# Reading a Binder Interface: Worked Variants on a Nocardia Recombinase Family Protein

## The covered surface

The patch of target under this binder mixes oily side chains (isoleucine, leucine, proline, tryptophan) with charged ones (glutamates and arginines), drawn from helices, strands and loops. The target is a recombinase family protein from Nocardia, and the sequence shown may be only one domain of it. The binder is a small three-helix protein. Structures and outcomes here are all computed, and nothing has been tested in the laboratory.

Target sequence: MSTPRAVGYLRRDISGEHQPWHETGIRSVASRTGYTLCKTVALSGTADDPIAQLIDTVRRSRAEAVIVPTLEHVGGEVPERLLREVTEVIPVDNPHQSIARWPLAALLAPPDRDRRPDPHTTNAKPRQ

Starting binder sequence: SLKEKIETRKVLNDVLGLIRFIKMMIYDFQKEYGGGNPEVIELKKQVSSIRKRAKGNQENKKALKKLIKELIEILKKLIKVIKAQ

Modelled complex:
Amino acid sequence: MSTPRAVGYLRRDISGEHQPWHETGIRSVASRTGYTLCKTVALSGTADDPIAQLIDTVRRSRAEAVIVPTLEHVGGEVPERLLREVTEVIPVDNPHQSIARWPLAALLAPPDRDRRPDPHTTNAKPRQ
Amino acid sequence: SLKEKIETRKVLNDVLGLIRFIKMMIYDFQKEYGGGNPEVIELKKQVSSIRKRAKGNQENKKALKKLIKELIEILKKLIKVIKAQ
Repeated sequence: MSTPRAVGYLRRDISGEHQPWHETGIRSVASRTGYTLCKTVALSGTADDPIAQLIDTVRRSRAEAVIVPTLEHVGGEVPERLLREVTEVIPVDNPHQSIARWPLAALLAPPDRDRRPDPHTTNAKPRQ
Repeated sequence: SLKEKIETRKVLNDVLGLIRFIKMMIYDFQKEYGGGNPEVIELKKQVSSIRKRAKGNQENKKALKKLIKELIEILKKLIKVIKAQ
């Protein structure tokens, strides 16, 4: 049975002194979300087209996900060309953002569960 | 249409976020209580199957909404298992 694969990604200029912490967080989230972490790509802020370099690594690794410390590392919003290559980009600082839109009390309550949250309010956050 | 693609992506993001949340809860449970609980093992298999179905239906909003309903039921079952500890 094969586990889906992920690539870690960070900008060294954004991580600064926190790069070891960020790399640890990427490993932790990969494990907790069920991905095999193939490698972490760390690029300088002066790299020529770092998203293209990330895409090359994703393709070589056959990765289905990219894991980043925060979405700032990919420019604040996930670039469309990256979304064409992977199923998801997971920020370590908020790895399950969509659940935050639903109060846990509503999820835990005995339902009346034929209603669902309004979809257009469900994903206003970092994965964009 | 562009509007339809944007709406479908939002639903896909909800599905993937719920999957990540549930997988992290299962990981934490198994770290604390071991990996031998048969109900948790079954829920883990169901979540993995749902992830595959989500990947195969990324542009099918109706299928994705059905997966959200299935994930909420899995989450309820998992919460009951956690509370029984």

In the starting model, binder helix 1 does most of the work. Its Leu16, Leu18, Phe21 and Met24 lie against the target, while Asp14, Arg20 and Asp28 form salt bridges with target Arg101, Glu88 and Arg32. Helix 2 adds Arg51 and Lys55, both paired with target Glu64. Helix 3 adds Ile68 against target Trp102 and Ile79 against target Leu108. This design is the first current lead.

## Helix 1 against the strands and loops

Problem: A variant carries four substitutions, Arg9Ile, Leu16Tyr, Phe21Tyr and Lys55Ala. In the starting binder, Arg9 only grazes target Leu83, Leu16 sits on Thr87 and Glu88, Phe21 sits on His96 and Ile99, and Lys55 pairs with Glu64. How does the variant compare?

Solution: It ranks far worse, so the current lead stays. The model finds no trustworthy placement for this variant, which leaves no new contacts to read. Losing the positive charge of Lys55 opposite Glu64 may contribute, but the four substitutions cannot be separated.

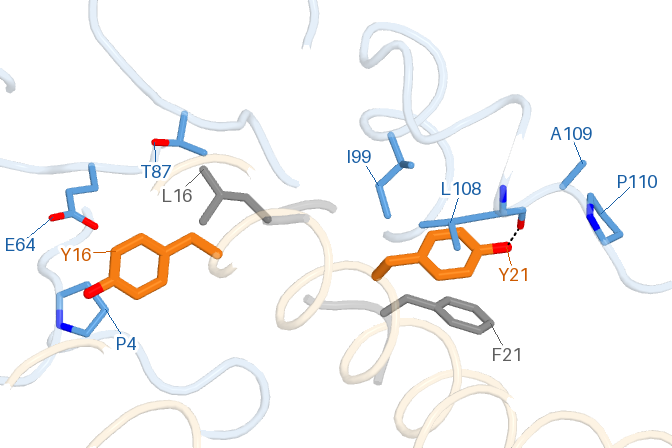
Close-up of Phe21Tyr and Leu16Tyr, with the old side chains gray, the new ones orange and target residues including Thr87 and Ile99 blue. The close-ups each come from a single predicted structure, whose polar contacts are dashed; the text counts only contacts that most of the models share.

Problem: The next variant combines Asn13Asp, Phe21Leu, Lys23Met and Tyr27His. Before the change, binder Asn13 has only marginal contact with target Ser98, Phe21 touches His96 and Ile99, Lys23 touches Thr33, and Tyr27 lies on Ser31 and Arg32. What do the four do together?

Solution: This variant is expected to be a far stronger binder, and all four substitutions carry forward into the new current lead. The backbone of Asp13 now hydrogen-bonds to Ser98. Leu21 and Met23 keep their predecessors' contacts, and His27 keeps Arg32 but not Ser31. The whole binder also shifts: Arg9 now rests on Leu83, and Arg51 trades its bonds to Tyr35 and Glu64 for the backbone of Thr33 and Gly34. The contacts do not show which substitution matters most.

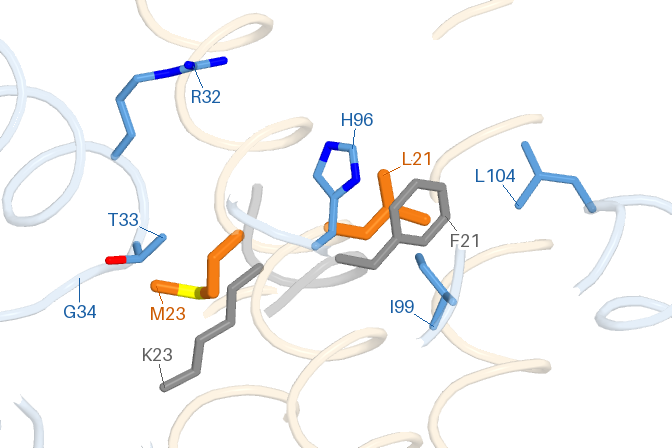
Close-up of Phe21Leu and Lys23Met near target residues Thr33, His96 and Ile99.

Problem: Arg20Ile is a single substitution in the middle of helix 1. Arg20 lies against target Thr33, Ile90 and Pro95, forms a salt bridge with Glu88, and hydrogen-bonds through its side chain to the backbone of Pro95. What follows when an oily side chain replaces it?

Solution: The variant ranks better, by a plain margin, and becomes the current lead. Ile20 gives up the salt bridge and the hydrogen bond, yet still covers Thr33, Ile90 and Pro95 and adds His96. Elsewhere, Met24 gains Val29, while Asp14 loses its salt bridge with Arg101 and Ile72 loses Leu107. A likely reason is that an uncharged, oily side chain suits the neighborhood of Ile90 and Pro95 better than a charged one.

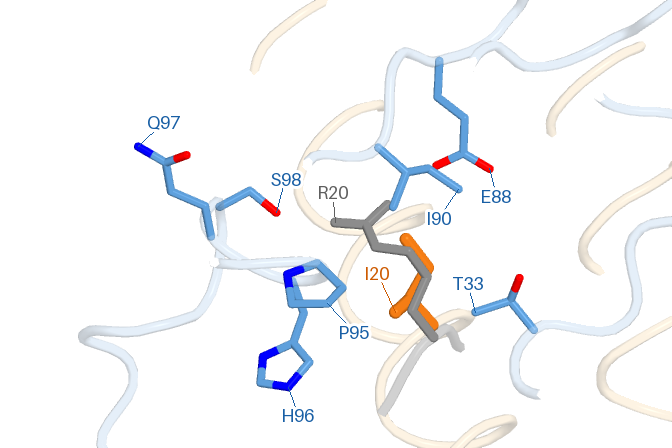
Close-up of Arg20Ile beside target residues Thr33, Glu88, Ile90, Pro95 and His96.

## The turn at Ser98

Problem: Asp13Asn swaps an acid for its neutral near-twin. In the current lead, the backbone of binder Asp13 hydrogen-bonds to target Ser98. Does the side chain's charge matter here?

Solution: The substitution is expected to reduce affinity sharply, so Asp13 stays. Asn13 has no lasting contact with the target, and Leu18 comes away from Trp102, although Asp14 recovers its salt bridge with Arg101. Since the two side chains are so close in size, the missing negative charge is the likeliest cause, even though the model shows no target partner for it.

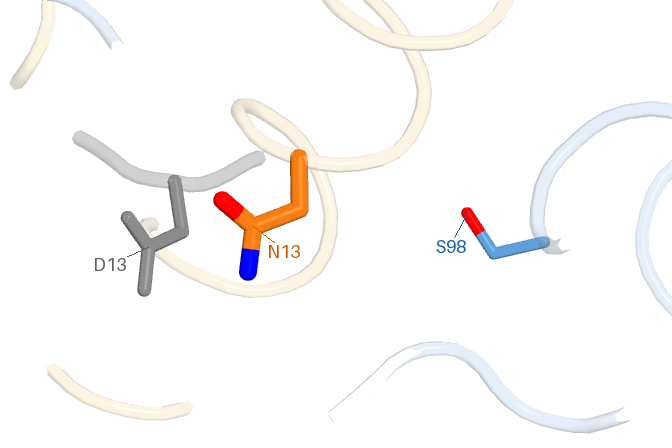
Close-up of Asp13Asn beside target Ser98.

Problem: Asp13Tyr puts a large aromatic side chain at the same position, where the backbone bond to Ser98 is the residue's only listed contact. What does the larger side chain bring?

Solution: The variant ranks far worse, and the current lead is unchanged. Tyr13 does keep the backbone hydrogen bond to Ser98, so that bond alone does not secure a good ranking. The binder shifts: Arg9 exchanges its bond to the backbone of Thr87 for a salt bridge with Glu80, Leu18 loses Trp102, and Met24 loses Val29. Tyrosine also lacks the acid's negative charge, which again may be what counts.

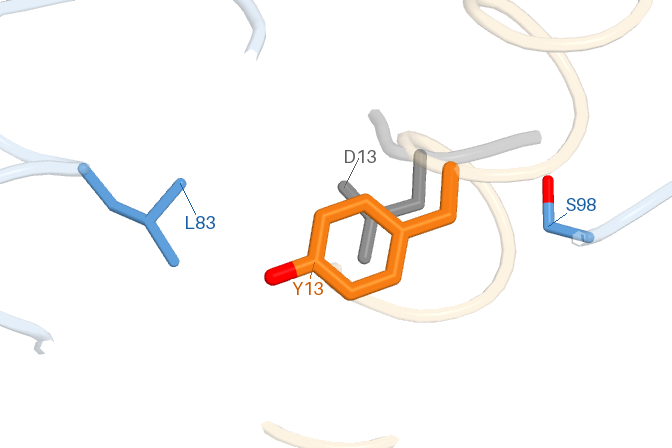
Close-up of Asp13Tyr with target residues Leu83 and Ser98.

## Along helix 1 and across to helix 2

Problem: Leu21Phe restores the starting residue at position 21, now within the current lead. Leu21 rests on target His96 and Ile99. Is the ring an advantage?

Solution: Predicted binding is about the same, so Leu21 is kept. Phe21 holds on to His96 and Ile99 and also reaches Leu104. Both side chains are oily, which probably explains why the surface accepts either; the extra contact brings no visible benefit.

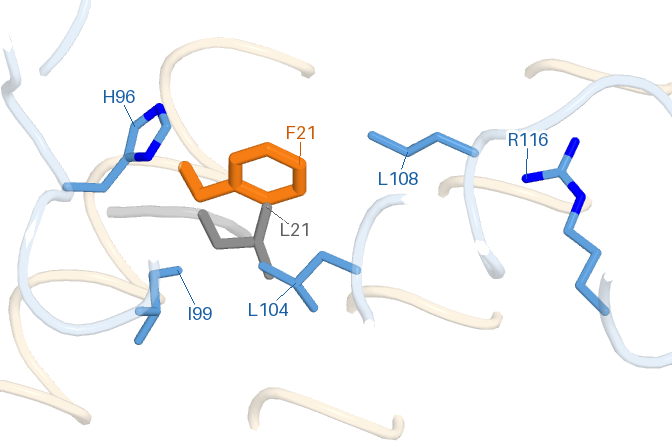
Close-up of Leu21Phe near target residues His96, Ile99 and Leu104.

Problem: Arg9Ile is now tried alone. In the current lead, Arg9 lies against target Leu83, and its side chain hydrogen-bonds to the backbone of Thr87. Can an oily residue stand in?

Solution: It is expected to be a far weaker binder, and Arg9 remains. The binder moves, leaving Ile9 against Ala100 instead. Lys55 picks up Thr87, but Leu18 loses both Ile99 and Trp102. Isoleucine's side chain cannot form the hydrogen bond that arginine's does, a probable part of the loss.

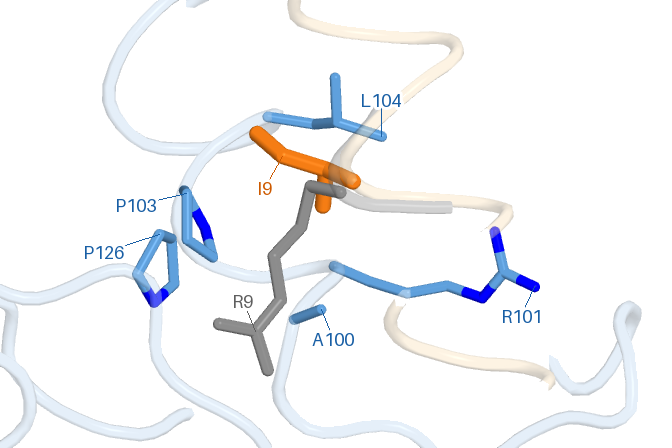
Close-up of Arg9Ile, with the old binder laid onto the new pose, near target residues Ala100, Arg101 and Leu104.

Problem: One variant joins Leu16Gln, Ile20Tyr, Leu21Phe and Ile79Met. In the current lead, Leu16 covers target Thr87 and Glu88, Ile20 covers Thr33, Ile90, Pro95 and His96, Leu21 covers His96 and Ile99, and Ile79 on helix 3 touches Leu108. What does the set do?

Solution: The set ranks far worse and is dropped. No reliable arrangement emerges from the model, so the new contacts are unknown. Leu21Phe made little difference by itself, which points suspicion toward the other three. Placing polar glutamine where oily Leu16 was is one plausible weakness, but nothing here isolates it.

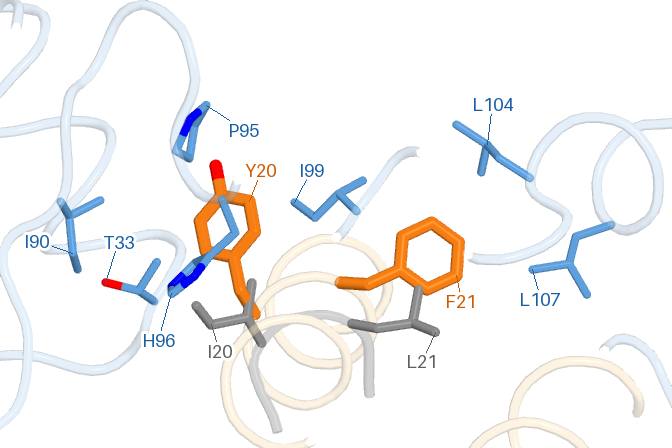
Close-up of Ile20Tyr and Leu21Phe with target residues Thr33, Ile90, Pro95, His96 and Ile99.

Problem: Another variant brings together Leu18Met, Leu21Met, Arg51Val and Lys55Arg. Leu18 lies on target Ile99 and Trp102, and Leu21 on His96 and Ile99. Arg51 bonds through its side chain to the backbone of Thr33 and rests on Tyr35, while Lys55 pairs with Glu64. How does this mixture fare?

Solution: A large loss of affinity is predicted, and the current lead holds. The model again cannot place the binder with any confidence. Arg51Val removes a side chain able to hydrogen-bond, a possible contributor, whereas Lys55Arg at least preserves the positive charge. The individual effects stay unresolved.

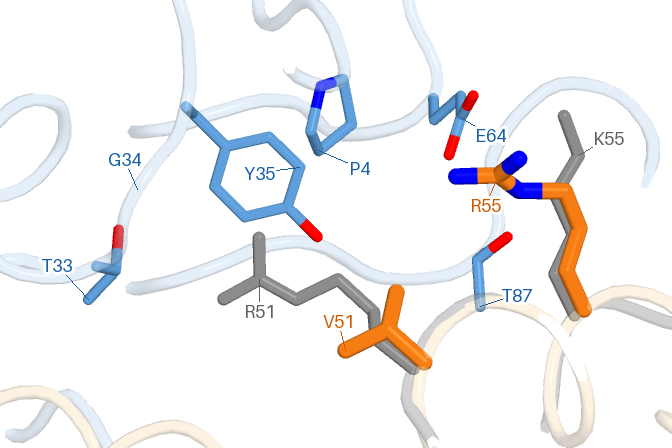
Close-up of Lys55Arg and Arg51Val, with the variant laid onto the earlier design's pose, near target residues Thr33, Tyr35 and Glu64.

## From the Thr87 edge to Arg32 and Tyr35

Problem: Leu16Ala trims one side chain on helix 1. Leu16 sits against target Thr87 and Glu88. How much does its bulk contribute?

Solution: The shortened variant ranks far worse, so Leu16 stays. Ala16 still meets Glu88 but no longer Thr87, and nearby Ile20 loses Thr33. Alanine is oily too, but much smaller, so lost size is the likely reason.

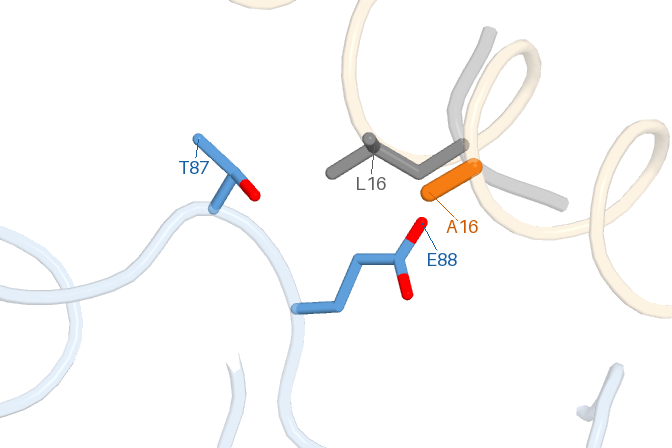
Close-up of Leu16Ala beside target residues Thr87 and Glu88.

Problem: Asp28Phe replaces an acid near the end of helix 1 with an aromatic ring. Asp28 forms a salt bridge with target Arg32. What becomes of this corner?

Solution: The variant is expected to bind far more weakly, and Asp28 is retained. Its position on the target cannot be modeled dependably, so any new contacts of Phe28 are unknown. Phenylalanine has no negative charge to offer Arg32, which probably accounts for at least part of the drop.

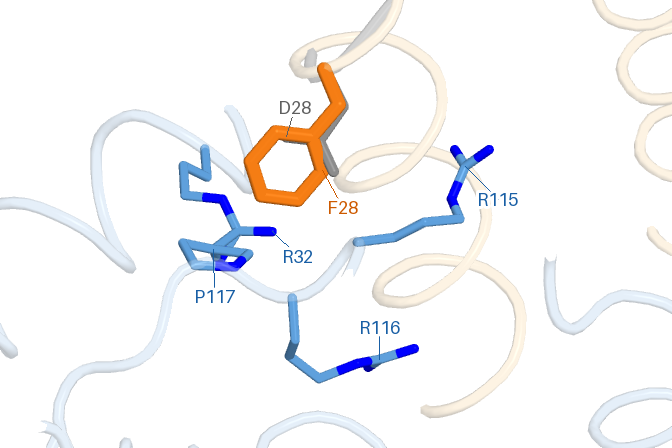
Close-up of Asp28Phe, with the variant laid onto the earlier design's pose, near target residues Arg32, Arg115 and Arg116.

Problem: Leu21Tyr returns to position 21, this time with a ring that carries a hydroxyl group. Leu21 touches target His96 and Ile99. Does the polar group change the picture?

Solution: Hardly: the variant ranks level with the current lead, which is kept. Tyr21 retains His96 and Ile99 and adds Leu104, just as Phe21 does. The hydroxyl group shows neither a clear cost nor a clear benefit, perhaps because the ring still supplies enough oily surface.

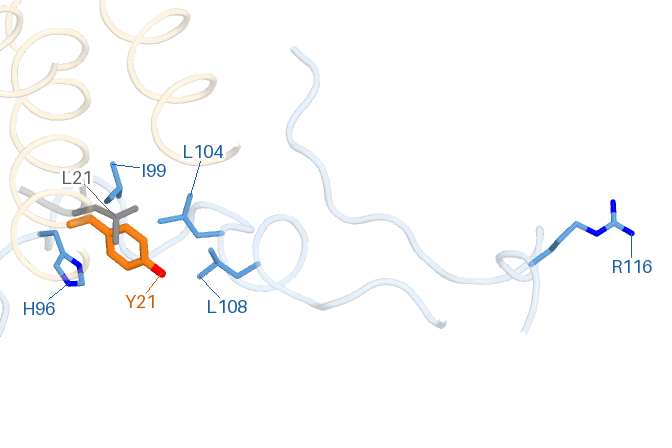
Close-up of Leu21Tyr near target residues His96, Ile99 and Leu104.

Problem: Arg51Tyr changes a helix 2 residue whose side chain hydrogen-bonds to the backbone of target Thr33 and rests on Tyr35. Can a tyrosine do the same job?

Solution: Apparently not, since the variant ranks far worse and Arg51 is kept. There is no dependable model of how it would sit on the target. Tyrosine can hydrogen-bond, but it is uncharged and shaped quite differently; the loss of arginine's long, positively charged side chain is a reasonable suspect.

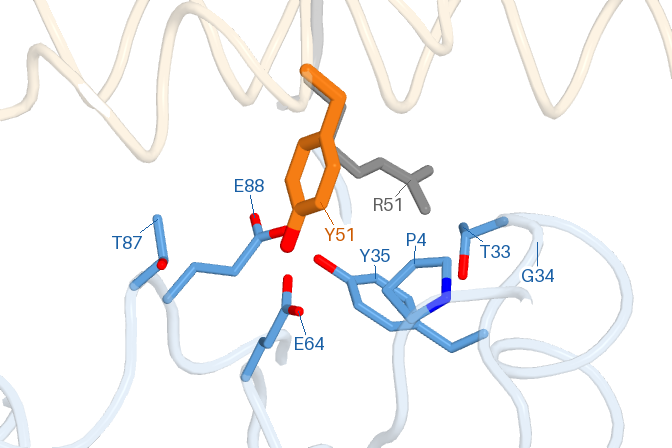
Close-up of Arg51Tyr, with the variant laid onto the earlier design's pose, near target residues Thr33, Tyr35 and Glu64.

Problem: Arg9Thr, Met23Ser, Met24Ile and Lys55Met arrive together. Arg9 contacts target Leu83 and the backbone of Thr87, Met23 touches Thr33, Met24 spans Val29, Arg32, Thr33 and Pro95, and Lys55 pairs with Glu64. What is the combined effect?

Solution: The combination is expected to reduce affinity greatly, and none of it is adopted. The predicted complex is too uncertain to yield contacts. Two positive charges disappear, at positions 9 and 55, and Arg9 has already proved sensitive in the model when changed alone. The shares of the other substitutions cannot be told apart.

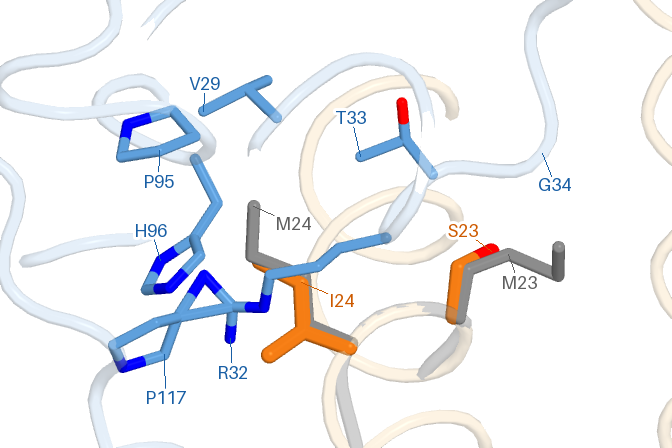
Close-up of Met24Ile and Met23Ser, with the variant laid onto the earlier design's pose, near target residues Val29, Arg32, Thr33 and Pro95.

Problem: Leu18Gln, Met25Ala, Asp28Val and Arg51Gln form the next variant. Leu18 covers target Ile99 and Trp102, Met25 has no lasting target contact, Asp28 pairs with Arg32, and Arg51 holds the backbone of Thr33 and rests on Tyr35. Where does it rank?

Solution: Far below the current lead, which stands. The model offers no firm placement here either. Asp28Val takes away the negative charge facing Arg32, in line with the poor showing of Asp28Phe, but the contribution of each substitution remains open.

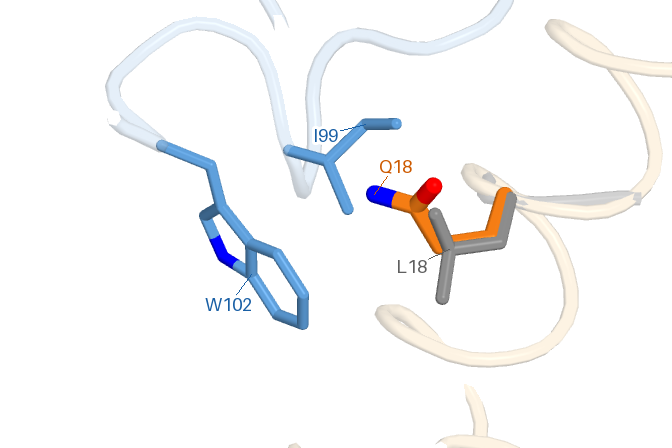
Close-up of Leu18Gln, with the variant laid onto the earlier design's pose, near target residues Ile99 and Trp102.

## Helix 2 and its outer face

Problem: Lys55Tyr is a lone substitution on helix 2. Lys55 lies against target Glu64 and forms a salt bridge with it. Is an aromatic side chain an adequate replacement?

Solution: The variant ranks worse, by a plain rather than a large margin, so Lys55 stays. Tyr55 still touches Glu64, adds Thr87, and hydrogen-bonds to Glu88. Gln58 also gains a hydrogen bond to Thr87, and Arg51 moves from Tyr35 to Pro4. Against that, Leu16 loses Thr87 and Ile20 loses Thr33. The new contacts seem not to repay the lost charge pairing with Glu64.

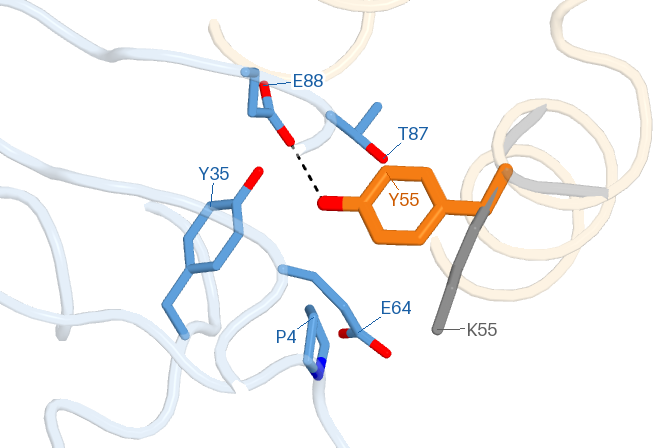
Close-up of Lys55Tyr, with the old binder laid onto the new pose, near target residues Tyr35, Glu64, Thr87 and Glu88.

Problem: Lys45Arg exchanges one positively charged side chain for another on helix 2. Lys45 has no lasting contact with the target. Does the swap register?

Solution: The ranking is about the same, and Lys45 is retained. Arg45 makes no lasting contact either. Asp14 regains its salt bridge with Arg101 and Ile72 reaches Trp102, without a noticeable gain. Like charge at a position away from the target is the simplest explanation.

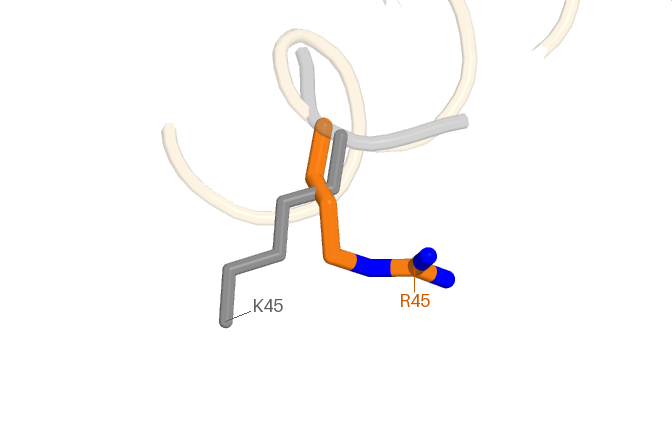
Close-up of Lys45Arg, where no target residue is close enough to be drawn.

## The whole interface

The best design overall is the starting binder with Asn13Asp, Arg20Ile, Phe21Leu, Lys23Met and Tyr27His. It ranks far better than the start, and its modeled interface is confident.

Final binder sequence: SLKEKIETRKVLDDVLGLIILIMMMIHDFQKEYGGGNPEVIELKKQVSSIRKRAKGNQENKKALKKLIKELIEILKKLIKVIKAQ

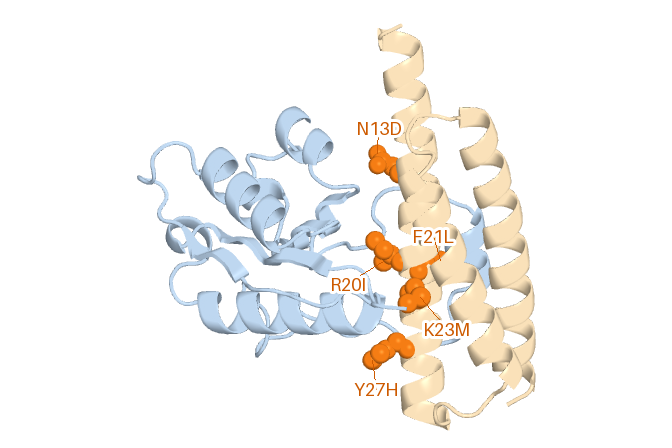
The whole final complex, with the target pale blue, the binder pale orange and the side chains that differ from the start shown as orange spheres.

What does this target want from a binder? The predictions favor a helix 1 with an oily center. Position 20 does better with isoleucine than arginine against target Ile90 and Pro95, and position 16 needs more bulk than alanine beside Thr87 and Glu88. Position 21 is forgiving: leucine, phenylalanine and tyrosine come out level. Leu18 and Met24 also cover oily target residues, but they were changed only in groups, so their own needs are unsettled. The same holds for Met23 and His27, which entered with other substitutions.

Around that center, charge appears to matter. The predictions favor arginine at position 9 over isoleucine, aspartate at 13 over asparagine or tyrosine, aspartate at 28 over phenylalanine, arginine at 51 over tyrosine, and lysine at 55 over tyrosine. Asp28 and Lys55 have clear partners in target Arg32 and Glu64; the role of Asp13's charge is only inferred. On helix 3, Ile68, Leu75 and Ile79 meet Trp102 and Leu108, but this side is almost untested.

The choices to avoid are trimming Leu16, neutralizing those charged positions, and assuming that every added contact helps. Position 20 shows that a salt bridge can be worth giving up, while position 55 shows that new contacts may not make up for losing one.